The target is carbonic anhydrase from Moraxella.

Target sequence: MVKPRPDGDGNFNLAPNYTASDFEVVNNGHTISFNAKDDKNTLNVNGVDYKLLQFHYHVPSEHTVMNAFYPLEIHFVHQNANGGLAVIGVLVEKGATNINLGKILTDLPKDGKYTGTLSFFNIATIMPTNSPTYAYNGSLTTPPCSEQVQWLLQAKPITADSEQLNTLAKLYNGNNRPVQPQGDRTVHIVE

Starting nanobody, numbered sequentially along the chain: QVQLQESGGGLVQAGESLRLSCAASGGTSSIRVMGWFRQAPGKEREFVASIYVSIGSTYAMDFVKGRFTISRDNSKNTLYLQMNSLKPEDTAVYYCAASEDMLAGFGPEEYDYWGQGTQVTVSS

Structure prediction before any mutation:
Amino acid sequence: MVKPRPDGDGNFNLAPNYTASDFEVVNNGHTISFNAKDDKNTLNVNGVDYKLLQFHYHVPSEHTVMNAFYPLEIHFVHQNANGGLAVIGVLVEKGATNINLGKILTDLPKDGKYTGTLSFFNIATIMPTNSPTYAYNGSLTTPPCSEQVQWLLQAKPITADSEQLNTLAKLYNGNNRPVQPQGDRTVHIVE
Amino acid sequence: QVQLQESGGGLVQAGESLRLSCAASGGTSSIRVMGWFRQAPGKEREFVASIYVSIGSTYAMDFVKGRFTISRDNSKNTLYLQMNSLKPEDTAVYYCAASEDMLAGFGPEEYDYWGQGTQVTVSS
């Protein structure tokens, strides 16, 4: 990936600080949400600290690459002290079995009557390594959202096998709202 | 089944303080976000501040930042709004609200449960 120029945006910095932690697992009627149970997972974006609120998924993806949707997209939603949101987006393609993704697929609640637990899980293990990041401002695609969001879309996908993808698609399929970045939006590439 | 009961409103003079309380009961384990809204006469209900129950992070709108502090007592399932340096423009009915959605933001439609409201009147 070509690095950004040093003049205008050469200091776009991302510094995740993730550790194994517990999550509450909720079927909220439009996705499975993995809600943070502590504030140990943080993300620094250009010197601003964000705390992880939750992660969730969409089938198919909400972003496209070369005009094609991926079978799955995972969003990691963080919030700063001023209420601003930063979302890491991870695209998932069909491929090799993903052992770490497999850990989140156990005992998913089928409806809102039951709450699950995900114990001792590090979200970094389901993110791509050494991936360029497309950074742009947009809105959340999950209702109800309309506020400005710092998107941090990972350029490299992770993989999941057909069985893993089908497990998530059985619970929710068509819960995506395609992101439509218009031509006047600035997109930064962060190495 | 979640029920929210506000208290602590009243008449105060400009520059004084009030502390609002909101007791939550019934099925409260499903609540992920709690917040305060207010509605002045002839105006729409507007977001004031919120707190994420599990992680304790808070947010307050700029027009009250530094003056109002939201907090929660987990042991009592009680939400608070400490209102300092009150101004006549803070006069409104204040509502406690709660959402089962971790991503609830600033819109009233994002909140599932509401209290009856408590009147705050700030005289000059």
């Amino acid at each position: 990936m070509v690095k950004p120029r040093p003049d205008g945006d050469g200091n776009f910095n991302l510094a995740p600080n993730y550790t194994a932690s517990d999550f509450e697992v909720v079927n909220n009627g439009h996705t499975i949400s993995f809600n943070a149970k502590d504030d140990k997972n943080t993300l620094n974006v250009n010197g601003v600290d964000y705390k992880l609120l939750q992660f969730h998924y969409h089938v198919p993806s909400e972003h496209t690459v070369m005009n094609a949707f991926y079978p799955l997209e995972i969003h990691f939603v963080h919030q700063n002290a001023n209420g601003g949101l930063a979302v890491i987006g991870v695209l998932v393609e069909k491929g090799a079995t993903n052992i770490n993704l497999g850990k989140i697929l156990t005992d998913l609640p089928k409806d809102g009557k039951y709450t699950g637990t995900l114990s001792f899980f590090n979200i970094a293990t389901i993110m791509p390594t050494n991936s360029p990041t497309y950074a742009y401002n947009g809105s959340l695609t999950t209702p109800p959202c309309s506020e400005q969001v710092q998107w941090l879309l990972q350029a490299k996908p992770i993989t999941a096998d057909s069985e893993q993808l089908n497990t998530l698609a059985k619970l929710y399929n068509g819960n995506n709202r395609p992101v439509q970045p218009q031509g006047d939006r600035t997109v930064h590439i962060v190495e | 089944q979640v029920q929210l009961q506000e208290s602590g409103g009243g008449l105060v003079q400009a520059g004084e303080s009030l502390r609002l309380s909101c007791a939550a009961s019934g099925g409260t384990s499903s609540i992920r976000v709690m917040g305060w809204f207010r509605q002045a006469p002839g105006k729409e209900r507007e977001f004031v501040a919120s707190i994420y129950v599990s992680i304790g992070s808070t947010y307050a709108m700029d027009f009250v930042k530094g003056r109002f502090t939201i907090s929660r007592d987990n042991s009592k399932n009680t939400l608070y709004l400490q209102m300092n340096s009150l101004k006549p423009e803070d006069t409104a009915v204040y509502y406690c609200a709660a959402s089962e959605d971790m991503l609830a933001g600033f819109g009233p439609e994002e909140y599932d449960y509401w209290g009856q409201g408590t009147q705050v009147t700030v005289s000059s």

All structures, and all gains, losses and ties in binding, are computed rather than measured.

## Variant 1: E100R and F106R

Both mutations lie in the binder's CDR3, where Glu100 has no stable target contact and Phe106 rests against target Glu147. Set against the starting design, the variant shows superior predicted binding and becomes the running best.

Arg106 hydrogen-bonds to the backbone of target Asn82, while Arg100 finds no lasting partner. The new bond may explain the gain, but the two mutations are not separated.

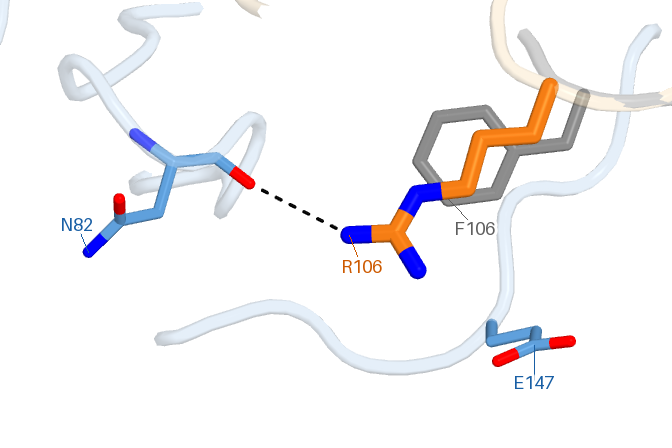
F106R beside target Asn82 and Glu147, with the old side chain gray, the new one orange and target residues blue. In every panel, a dashed line is a polar contact in that particular model; the discussion ignores those that don't recur across predictions.

## Variant 2: G107A and E110Q

In CDR3, Gly107 makes no consistent contact and Glu110 lies against target Pro144. Predicted affinity versus the running best is higher, and both mutations are carried forward.

Gln110 still meets target Pro144, and Ala107 gains no steady partner, so the contacts do not explain the improvement. A stiffer loop or the removal of a negative charge could contribute.

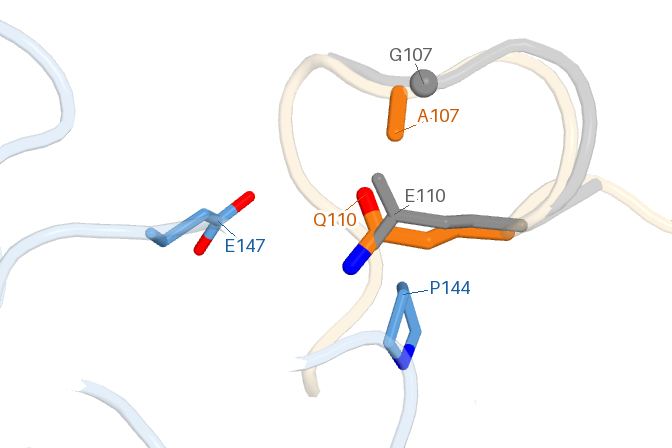
E110Q and G107A with target Pro144 and Glu147.

## Variant 3: Y52M and Y59N

Two CDR2 tyrosines change. Tyr52 contacts target Leu53 and Gln79, hydrogen-bonding to the latter, and Tyr59 covers target Gln79, Asn82 and Gly83. Compared with the running best, the pair is predicted to reduce affinity sharply and is dropped.

The model cannot place this variant reliably. Losing both rings may remove too much packing surface.

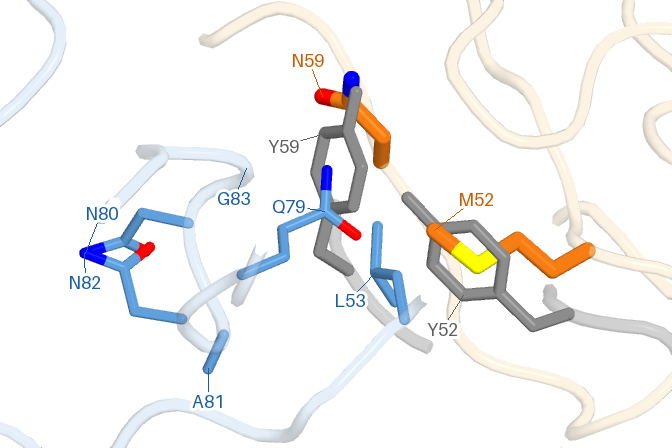
Y59N and Y52M with target Leu53 and the stretch from Gln79 to Gly83.

## Variant 4: T58I and G105Y

Thr58 in CDR2 grazes target Ala81, and Gly105 in CDR3 just reaches target Glu147. The variant's computed affinity comes out behind that of the running best, which stands.

Ile58 remains peripheral, while Tyr105 packs against target Gly83 and Glu147. The added contact does not account for the loss; perhaps the loop benefits from glycine's flexibility.

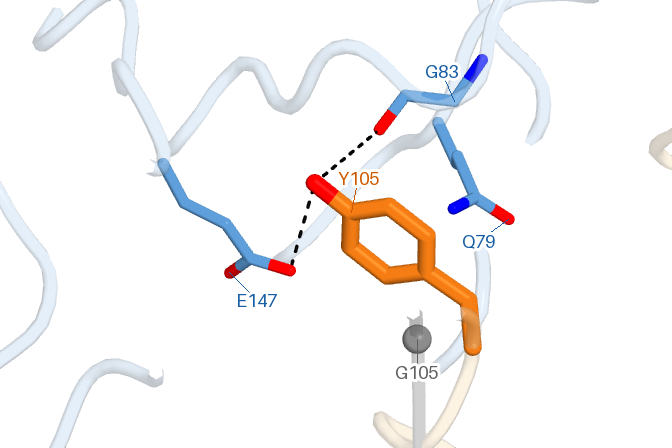
G105Y with target Gln79, Gly83 and Glu147.

## Variant 5: Y59S

This CDR2 mutation removes the ring that lies across target Gln79, Asn82 and Gly83. What it produces is weaker predicted binding than the running best, so Tyr59 stays.

Ser59 only brushes those residues and target Ala81. Serine keeps a hydroxyl but is probably too short to cover this surface.

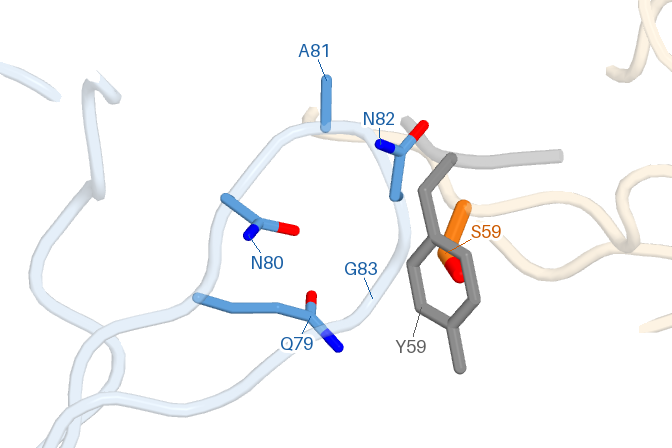
Y59S with target residues Gln79 through Gly83.

## Variant 6: Y52D, Y59F and L103V

In CDR2, Tyr52 engages target Leu53 and Gln79, and Tyr59 spans target Gln79, Asn82 and Gly83. In CDR3, Leu103 sits against target Leu53, Gln54 and Val77. Set against the running best, the variant's modelled binding is far inferior, and it is discarded.

No dependable pose emerges. Aspartate's charge beside the hydrophobic target Leu53 could be costly, as could the shorter valine, but no single mutation can be blamed.

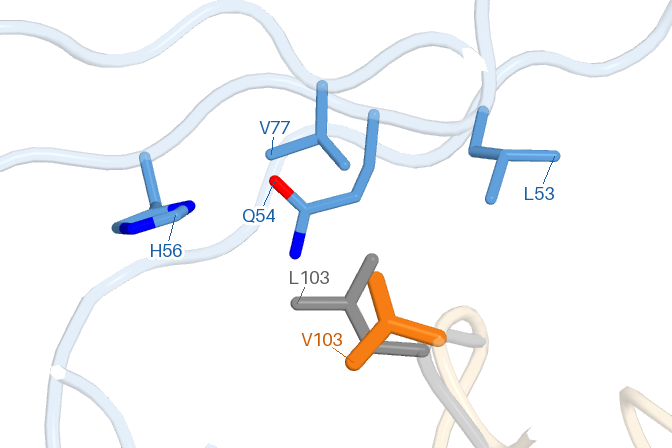
L103V with target Leu53, Gln54, His56 and Val77, the variant overlaid on the earlier design's pose.

## Variant 7: Y52F and L103I

Binder Tyr52, which hydrogen-bonds to target Gln79, gives up its hydroxyl. Binder Leu103, against target Leu53, Gln54 and Val77, becomes its beta-branched isomer. Predicted affinity versus the running best is much lower, and neither mutation is kept.

Phe52 still contacts target Leu53 and Gln79, without the hydrogen bond. Ile103 retains target Gln54 and Val77 but loses Leu53, and binder Met102 loses target Gln54. The missing bond, disturbed CDR3 packing or both may be responsible.

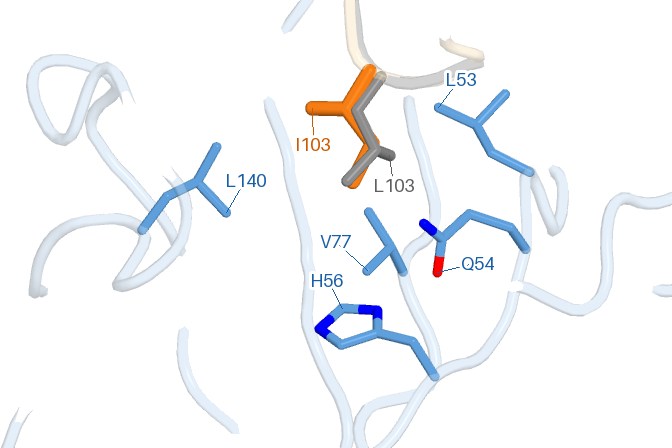
L103I with target Leu53, Gln54, His56, Val77 and Leu140.

## Variant 8: R32K

Arg32 in CDR1 forms a salt bridge with target Glu24 and leans on target Val26. R32K is predicted to reduce affinity greatly relative to the running best, so Arg32 is retained.

The variant's placement is too uncertain to assign contacts. Lysine keeps the positive charge, which suggests that charge alone does not reproduce what arginine does here.

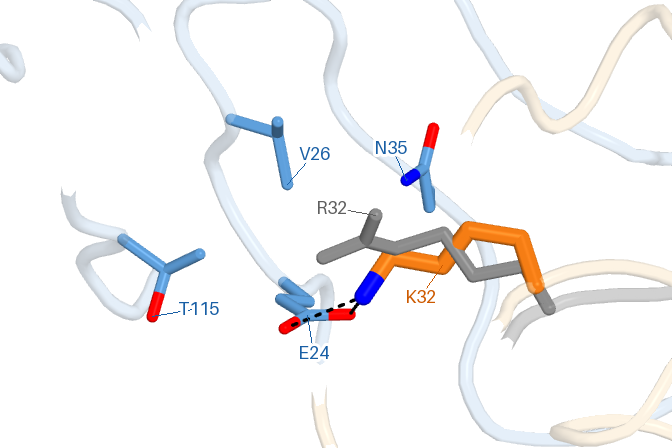
R32K with target Glu24, Val26, Asn35 and Thr115.

## Variant 9: R32S and Y52V

Smaller residues replace binder Arg32, which meets target Glu24 and Val26, and binder Tyr52, which meets target Leu53 and Gln79. Computed affinity comes out about even with the running best, which stays unchanged.

Ser32 skims target Asn35, and Val52 keeps only target Leu53. Neither the salt bridge nor the hydrogen bond to target Gln79 therefore appears indispensable. The contacts do not explain why this pair is tolerated when R32K is not.

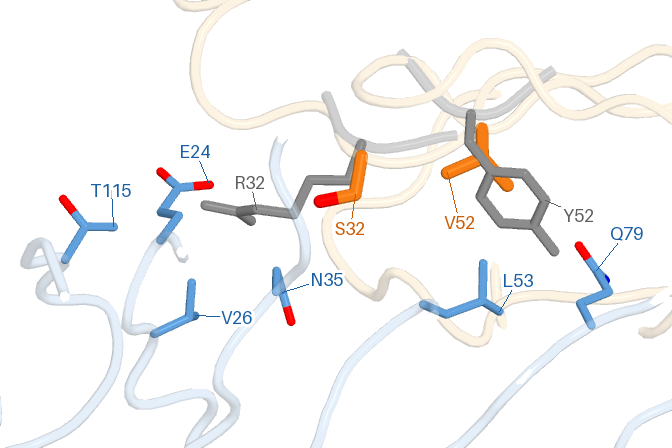
Y52V and R32S with target Glu24, Val26, Asn35, Leu53 and Gln79.

## Variant 10: Y52R, R100G and R106I

Tyr52 in CDR2 contacts target Leu53 and Gln79. In CDR3, Arg100 has no regular partner, and Arg106, in the current model, only grazes target Glu147. The three mutations produce tighter predicted binding than the running best, and all are carried forward.

Arg52 preserves the packing against target Leu53 and the hydrogen bond to target Gln79, plausibly because it combines a nonpolar stem with a polar tip. Ile106 settles against target Pro144 and Cys145, while Gly100 stays unengaged. The gain belongs to the combination.

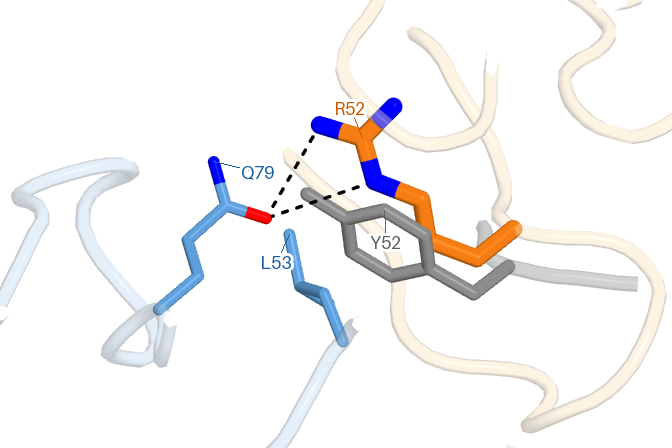
Y52R with target Leu53 and Gln79.

## Variant 11: R52Y and I106F

Binder Arg52 touches target Leu53 and bonds to target Gln79, and binder Ile106 lies on target Pro144 and Cys145. Both return to their starting identities. Set against the running best, predicted binding is far inferior, and the variant is set aside.

Tyr52 recovers its earlier contacts, and Phe106 rests on target Gly83. Binder Ile55 gains target Lys37, but binder Leu103 loses target Leu53. The two rings may shift the loops into a poorer fit.

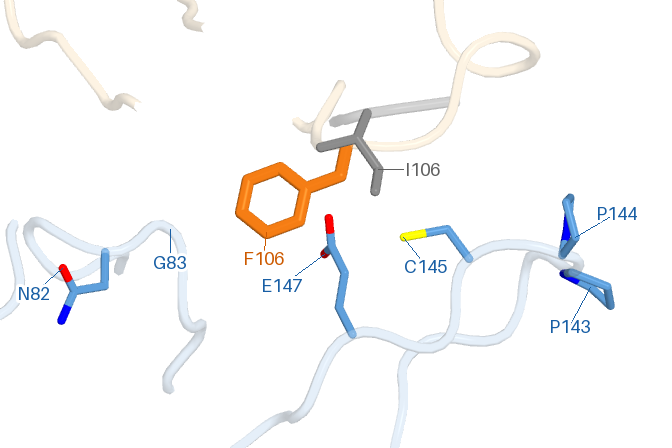
I106F with target Asn82, Gly83, Pro143, Pro144, Cys145 and Glu147.

## Variant 12: I106R

Only Ile106 in CDR3 changes, at its contact with target Pro144 and Cys145. Expected affinity versus the running best is higher, and this variant takes its place.

Arg106 hydrogen-bonds to the backbone of target Asn82, and binder Tyr59 regains target Gln79. The gain can be assigned to this mutation: arginine's reach and hydrogen-bond donors probably suit this loop better than isoleucine's nonpolar bulk.

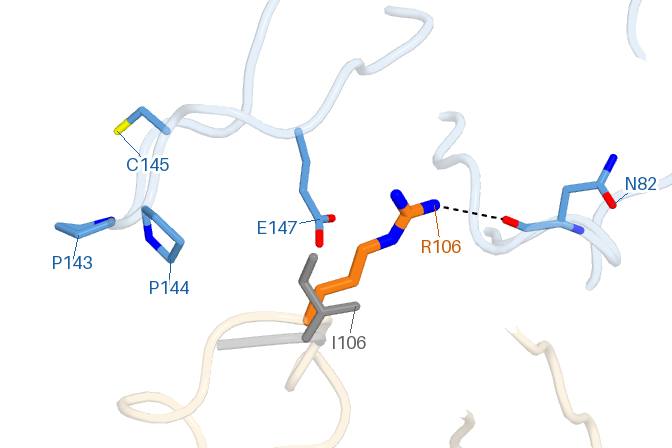
I106R with target Asn82, Pro143, Pro144, Cys145 and Glu147.

## Variant 13: S54D

Ser54 in CDR2 hydrogen-bonds to the backbone of target Ala36. Compared with the running best, S54D is predicted to reduce affinity severely and is not adopted.

The model finds no trustworthy arrangement for the complex. Aspartate is larger and cannot donate a hydrogen bond as serine does, and nearby target Asp38 might repel it.

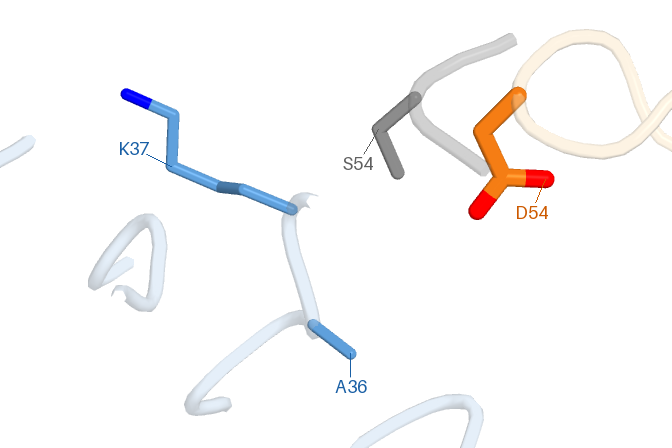
S54D with target Ala36 and Lys37.

## Variant 14: R52Y and A104I

Arg52 in CDR2 engages target Leu53 and Gln79, while Ala104 in CDR3 has no persistent contact. Modelled affinity comes out far behind the running best, so both mutations are dropped.

Tyr52 meets the same residues without a hydrogen bond, and Ile104 reaches target Leu85. Meanwhile, binder Tyr59 loses target Gln79, and binder Leu103 loses target Leu53 and Gln54. The one new contact seems to be outweighed by these losses, which either mutation could cause.

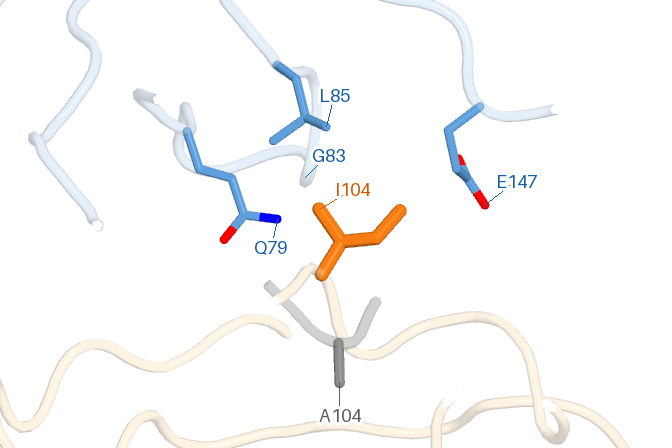
A104I with target Gln79, Gly83, Leu85 and Glu147, the old binder overlaid on the new pose.

## Variant 15: T58Y and Y59H

In CDR2, Thr58 lightly touches target Ala81, and Tyr59 covers target Gln79, Asn82 and Gly83. What the pair produces is weaker predicted binding, and the running best holds.

Tyr58 remains marginal, and His59 keeps target Asn82 and Gly83 but not Gln79. Reduced coverage by the smaller ring would agree with Y59S, although T58Y may also contribute.

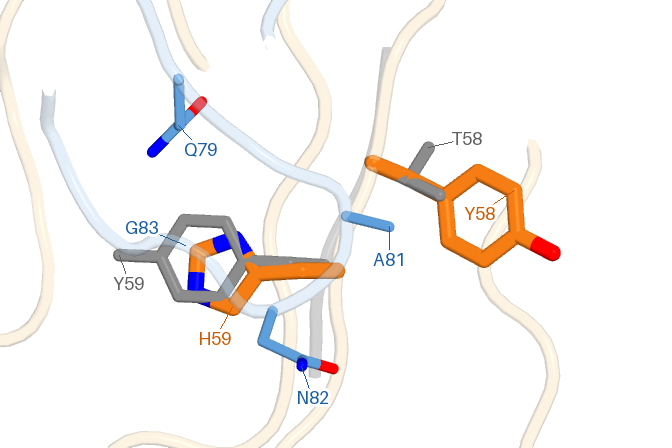
Y59H and T58Y with target Gln79, Ala81, Asn82 and Gly83.

## The resulting design

The overall best is variant 12, which is predicted to bind far better than the start. It carries Y52R, E100G, F106R, G107A and E110Q, and its interface is modelled with confidence.

Final sequence: QVQLQESGGGLVQAGESLRLSCAASGGTSSIRVMGWFRQAPGKEREFVASIRVSIGSTYAMDFVKGRFTISRDNSKNTLYLQMNSLKPEDTAVYYCAASGDMLAGRAPEQYDYWGQGTQVTVSS

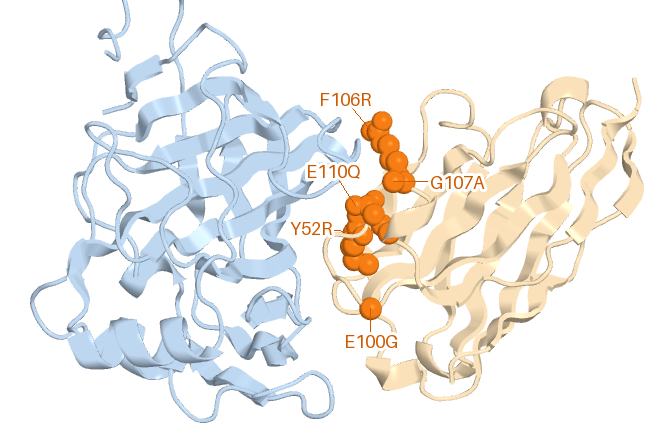
The whole final complex, with the target pale blue, the binder pale orange and side chains that differ from the start as orange spheres.

## What the target wants from a binder

Around target Gln79 to Gly83, the predictions favor broad packing combined with hydrogen bonds. Single mutations support a large aromatic side chain, tyrosine, at binder position 59, and a long donor, arginine, at 106. Framework Lys65 adds another bond to target Asn82. Arginine at binder position 52 links target Leu53 and Gln79, though it is never tested alone, and valine is tolerated in one pairing.

In CDR3, the predictions favor hydrophobic side chains that fit closely: Met102 against target Asn35, Leu53 and Gln54, and Leu103 against target Leu53, Gln54 and Val77. Losing the contact between binder Leu103 and target Leu53 repeatedly accompanies large predicted losses. Uncharged Ala107 and Gln110 rest on target Pro144. In CDR2, small, polar Ser54 bonds to the backbone of target Ala36, and nonpolar Ile55 covers target Ala36 to Asp38.

On the binder, the predictions disfavor aspartate at 54, a smaller side chain at 59, and lysine in place of Arg32, even though serine there is tolerated alongside Val52. Variants with extra bulk at 104 or 105 also fare worse despite new contacts, although each carries a second mutation.